Researcher: The target is a bacterial poly(3-hydroxybutyrate) depolymerase: MLLRFPVVLICAGMALPAWAGMPCGGDTACMVEGGDYRIEMPGDGDVRGAYVFFHGYKGSAELQMRQHRDLVETTLAHHLAFVAVDGVDGSWSVPNAPSKDRDEFRFVSNVLDDLKDRYDFGAQNTVIGGFSLGASMAYYATCRMGNRVDAMVTFSGVFWDPLPAPSDCVAEQPTAIHFHGRADRTFPLNGRAIGKSYHQGDVFRSVAVLREAAKCDITAGRKIVIDGIECDDVSGCQRGNNVLCIHDGGHEARANLLDAGLREVGFPE

The starting binder is a nanobody, numbered sequentially along its chain: QVQLQESGGGLVQAGGSLRLSCAASGSLPDNNFMTWYRQAPGKQREWVATMYKGDVAKYASSVEGRFTLSRDNAKNTVYLQMNSLKPEDTAVYYCNLKNRYDDYWGQGTQVTVSS

Where do they meet?

Modeller: The site includes the target's loop residues M41 and G43 to R48, the stretch from helical K116 to F121, and Q124, N125, D150 and V265 to F267. All structures and outcomes here are computed, and no binding has been measured. Each mutant is compared with the template, the best design so far.

Researcher: The binder's T50, in CDR2, only grazes the target's G45. What does T50->A do?

Modeller: Predicted binding is far weaker, with no reliable pose. So slight a contact doesn't explain a loss this large.

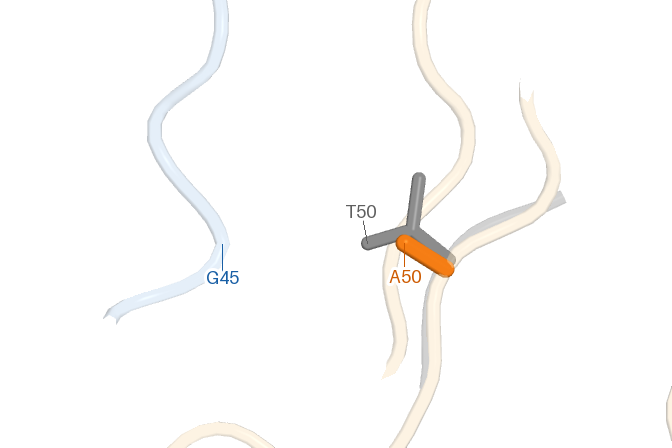
T50->A overlaid on the template's pose near G45, with the old side chain gray, the new one orange and target residues blue. The close-ups each come from a single predicted structure, whose polar contacts are dashed; a bond that most other predictions lack is treated as absent in the text.

Researcher: D103 in the binder's CDR3 forms a salt bridge with the target's R48. What about D103->E?

Modeller: It ranks far worse, and its placement is uncertain. The charge is the same, so the extra methylene may put the carboxylate in a poor position to meet R48.

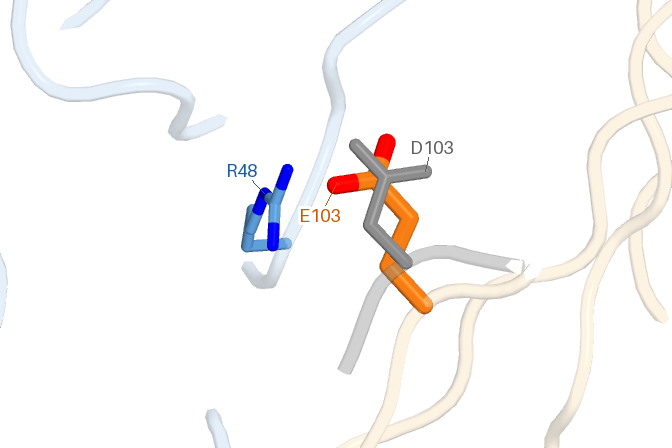
D103->E overlaid on the template's pose beside the target's R48.

Researcher: R100 in CDR3 hydrogen-bonds to the target backbone at Q124, V265 and G266, pairs with D150 and rests against F267. How does R100->N fare?

Modeller: Predicted binding becomes much weaker, and no dependable pose emerges. Short, neutral asparagine probably cannot replace arginine's reach, charge and multiple hydrogen-bond donors.

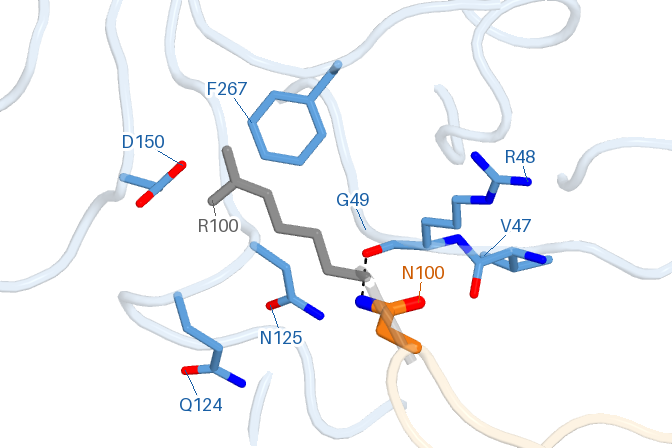
R100->N with target residues including Q124, D150 and F267.

Researcher: The binder's Y52, in CDR2, lies against the target's M41, V47 and Y119. And Y52->D?

Modeller: That mutant ranks far worse and has no trustworthy pose. Replacing a ring with a small charged group likely suits this hydrophobic patch poorly.

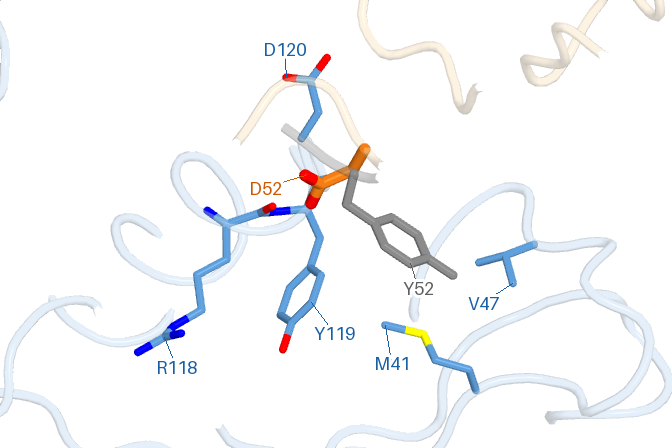
Y52->D overlaid on the template's pose near the target's M41, V47 and Y119.

Researcher: In CDR1, N31 packs against the target's D120 and hydrogen-bonds with it through side chain and backbone, while N32 just brushes it. What happens with N31->H and N32->I together?

Modeller: Predicted binding is far stronger, and both edits enter the template. H31 hydrogen-bonds to D120 and packs against both D120 and Q124. I32 still only brushes D120, and the binder's K53 loses its salt bridge to that residue. Histidine's ring may span the polar surface better, but neither edit appears alone, so the credit cannot be divided.

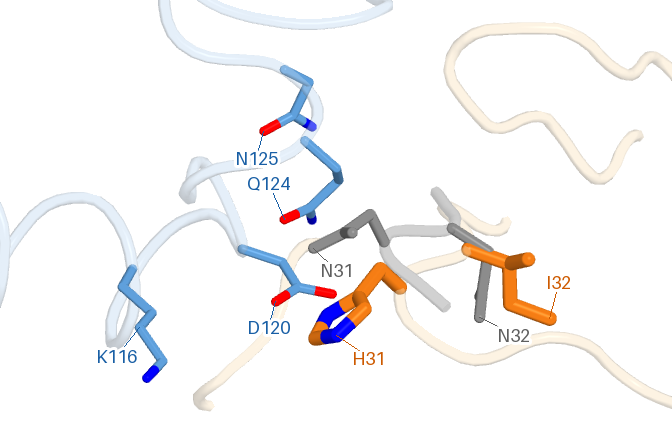
N31->H and N32->I near the target's D120 and Q124.

Researcher: K98 in CDR3 lies against the target's D46 and R48. R100 now engages Q124, G266, D150 and F267. What of K98->L with R100->K?

Modeller: The pair ranks far worse. L98 packs against D46, V47 and R48. K100 keeps the Q124, D150 and F267 contacts and adds a backbone hydrogen bond to R48, but loses G266. Elsewhere, H31 gains a hydrogen bond to Q124 and K53 regains its salt bridge, while the binder's N99 and D103 lose their bonds to R48. That rearrangement around R48 may be the cost, though this mutant cannot separate the edits.

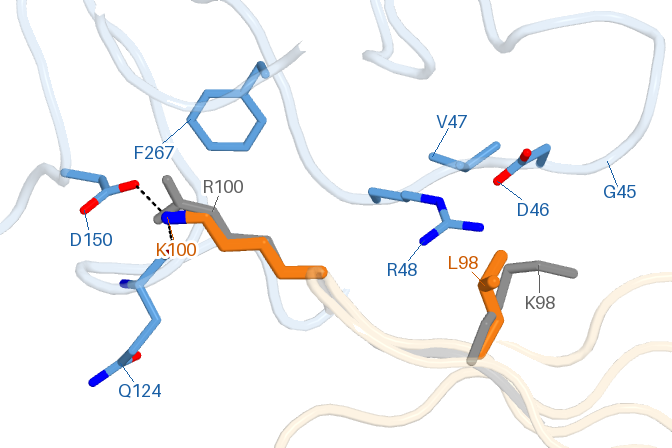
K98->L and R100->K with target residues including D46, R48, Q124 and D150.

Researcher: Back to the binder's T50 and its faint contact with the target's G45. How about T50->V?

Modeller: Predicted binding is much weaker, without a credible pose. Valine is about threonine's size but, like alanine, has no hydroxyl. That group may matter, although the contacts don't show how.

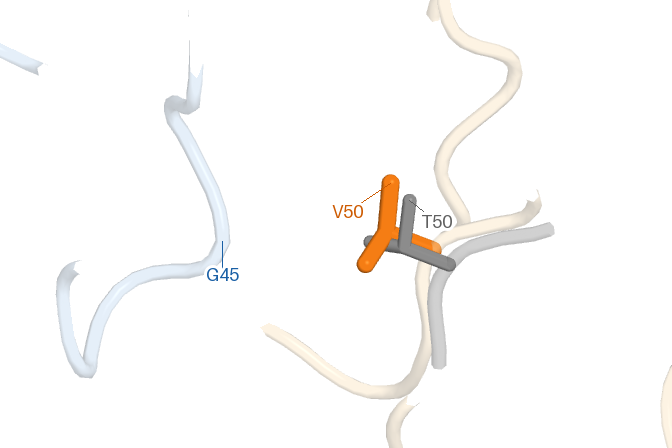
T50->V beside the target's G45.

Researcher: What does R100->Y do, given the arginine's contacts with the target's Q124, G266, D150 and F267?

Modeller: It ranks far worse, with the pose unresolved. A ring could in principle lie against F267, but tyrosine cannot form the D150 salt bridge and has fewer donors to offer the target backbone.

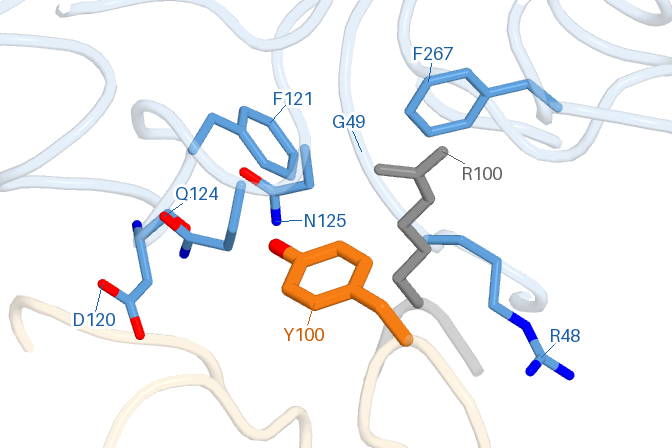
R100->Y overlaid on the template's pose near the target's Q124, N125 and F267.

Researcher: K53 in CDR2 makes a backbone-to-backbone hydrogen bond with the target's R118 and rests on D120. K98 lies against D46 and R48. What about K53->E plus K98->Y?

Modeller: Predicted binding is far weaker, and the binder cannot be placed with confidence. Both edits remove a positive charge beside a target aspartate, and E53 might repel D120. Either or both could be responsible.

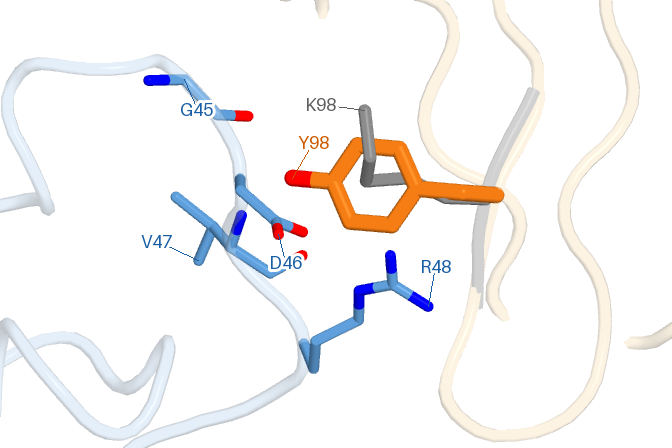
The K98->Y edit overlaid on the template's pose near the target's D46, V47 and R48.

Researcher: The binder's F33, in CDR1, packs against the target's F121. What follows from F33->Y?

Modeller: It ranks much worse and gives no convincing pose. The added hydroxyl may lack room or a hydrogen-bond partner in this aromatic contact.

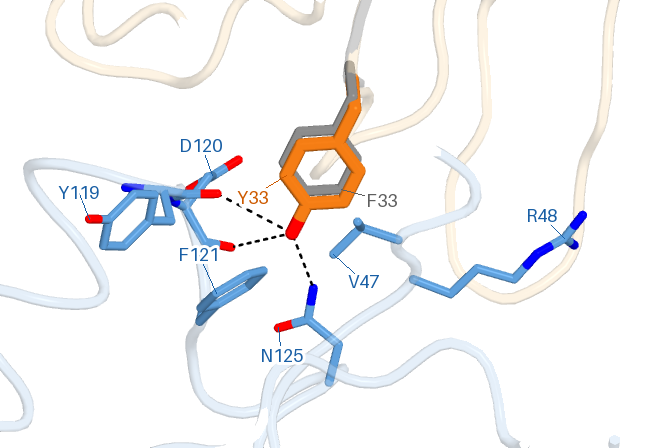
F33->Y with target residues including V47, R48 and F121.

Researcher: N99 in CDR3 uses its backbone to hydrogen-bond with the target's R48. And N99->Y?

Modeller: Predicted binding turns far weaker, and the pose is uncertain. Tyrosine has the same backbone donor and acceptor, so the contact alone doesn't explain it. The ring might disturb the loop's shape.

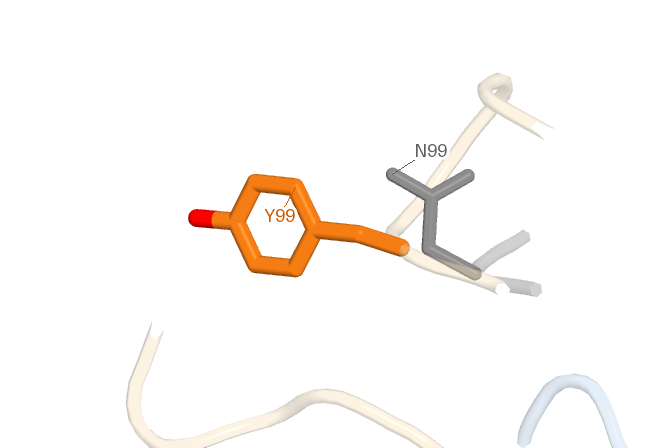
N99->Y overlaid on the template's pose, with no target residue close enough to be drawn.

Researcher: Starting from that same N99 and its backbone bond to R48, how does N99->W do?

Modeller: This also ranks far worse, with no reliable placement. Both results suggest that the loop accommodates a large aromatic poorly here.

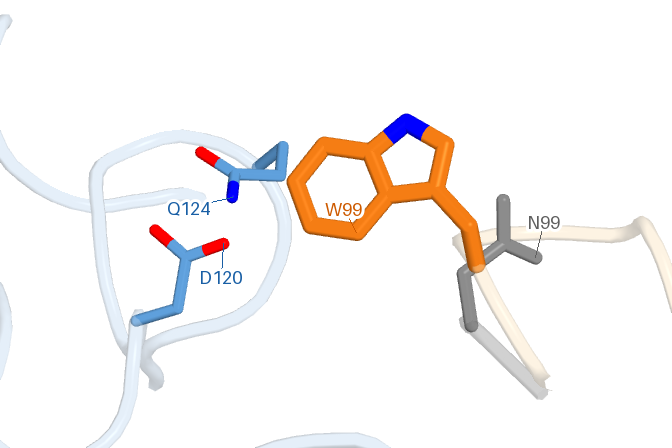
N99->W overlaid on the template's pose near the target's D120 and Q124.

Researcher: In the current template, Y52 contacts the target's M41 and Y119. What does Y52->F do?

Modeller: Predicted binding is stronger, so F52 joins the template. It keeps both contacts and adds V47, while the binder's D102 gains a backbone hydrogen bond to the target's R48. Taken with the aspartate mutant, this suggests that the patch favors a nonpolar ring, which may settle in better without the hydroxyl.

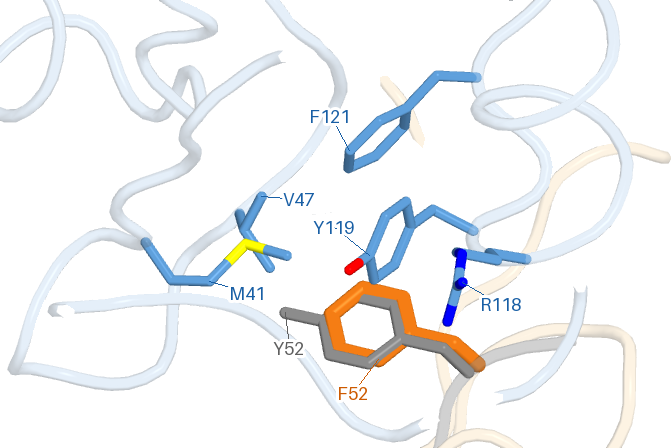
Y52->F among the target's M41, V47 and Y119.

Researcher: F33 now rests against the target's R48 and F121. What about F33->I?

Modeller: It ranks worse. I33 only grazes V47 and F121, and the binder's F52 loses its packing against V47. The binder's G54 gains a backbone hydrogen bond with the target's R118, but K53 comes near the like-charged K116. A smaller, branched side chain probably fills this space less well than a flat ring.

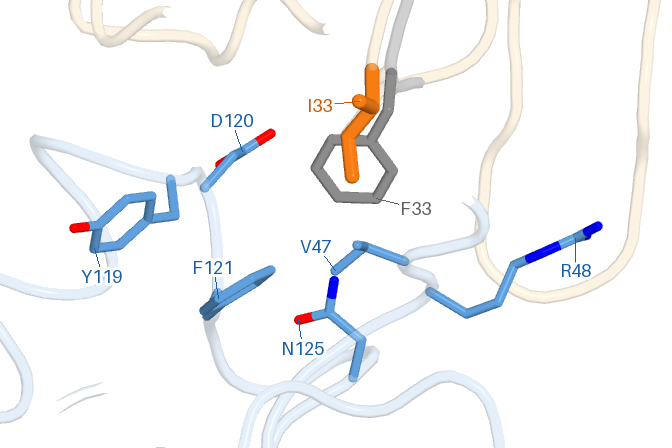
F33->I near the target's V47, R48 and F121.

Researcher: K58 in CDR2 hydrogen-bonds to the backbone of the target's C24. How does K58->N fare?

Modeller: The mutant ranks better and becomes the template. N58 gives up that bond and makes only a glancing contact with M41, so the contacts don't account for the gain. The C24 bond appears dispensable.

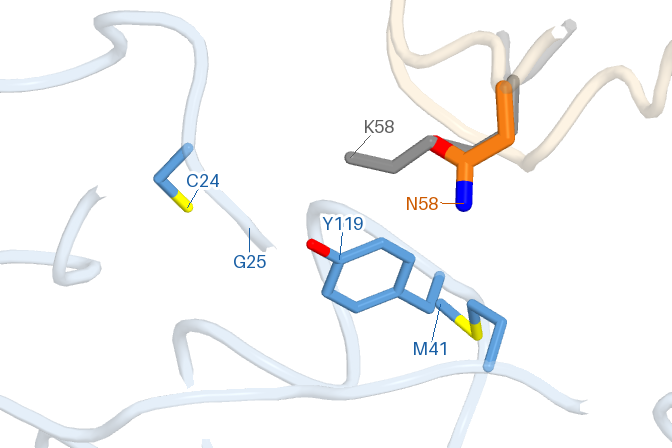
K58->N near the target's C24 and M41.

Researcher: K98 still lies against the target's D46 and R48. What does K98->L do by itself?

Modeller: Predicted binding is far weaker. L98 keeps R48 but loses D46, and the backbone hydrogen bond to R48 from D102 gives way to one from R100. Lysine's charge probably suits the acidic D46 better than leucine or tyrosine does. Since this edit is costly alone, the earlier double mutant cannot tell us whether R100->K is tolerated.

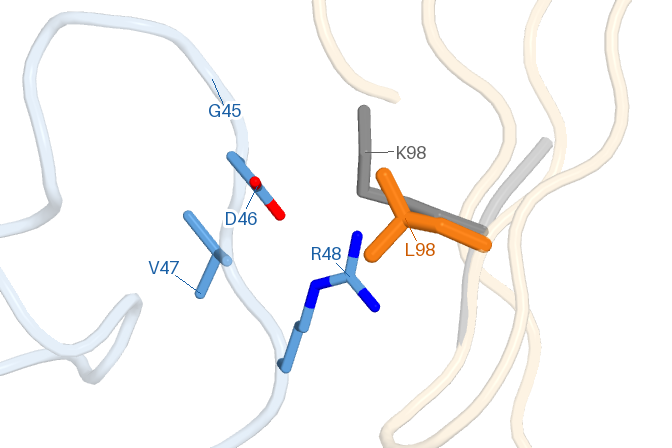
K98->L beside the target's D46, V47 and R48.

Researcher: Which design comes out best overall?

Modeller: The one carrying N31->H, N32->I, Y52->F and K58->N. It ranks far better than the start, and its interface is predicted with confidence. Its sequence is: QVQLQESGGGLVQAGGSLRLSCAASGSLPDHIFMTWYRQAPGKQREWVATMFKGDVANYASSVEGRFTLSRDNAKNTVYLQMNSLKPEDTAVYYCNLKNRYDDYWGQGTQVTVSS

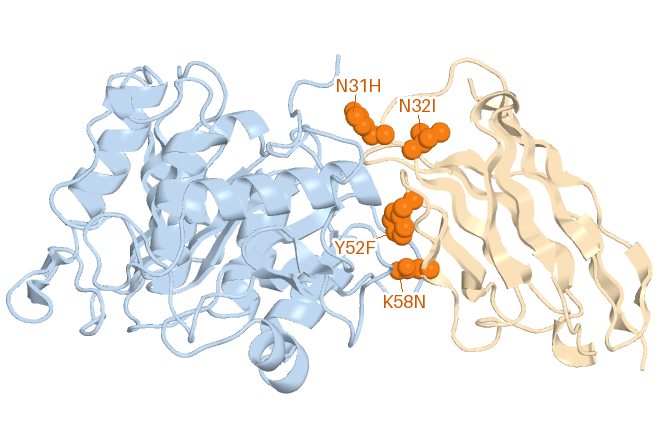
The whole final complex, with the target pale blue, the binder pale orange and side chains that differ from the start as orange spheres.

Researcher: What does this target want from a binder?

Modeller: The predictions favor phenylalanine at binder position 33, against the target's R48 and F121, and at 52, against M41, V47 and Y119. In CDR3, they favor K98 beside D46, R100 reaching D150, F267 and the backbone of Q124 and G266, and the short acid D103 paired with R48. The backbones of N99 and D102 also hold R48.

H31, which hydrogen-bonds to D120 and Q124, is favored together with I32. So are T50 and N58, for reasons the contacts leave open. The binder's Y37 and W47 meet the target's D44 and G45 loop, while K53 and V56 meet R118 and Y119, though none of these four is edited alone.

The predictions argue against an added hydroxyl or a lost ring at 33, an acid at 52, losing the hydroxyl at 50, leucine at 98, large aromatics at 99, asparagine or tyrosine at 100, and a longer acid at 103.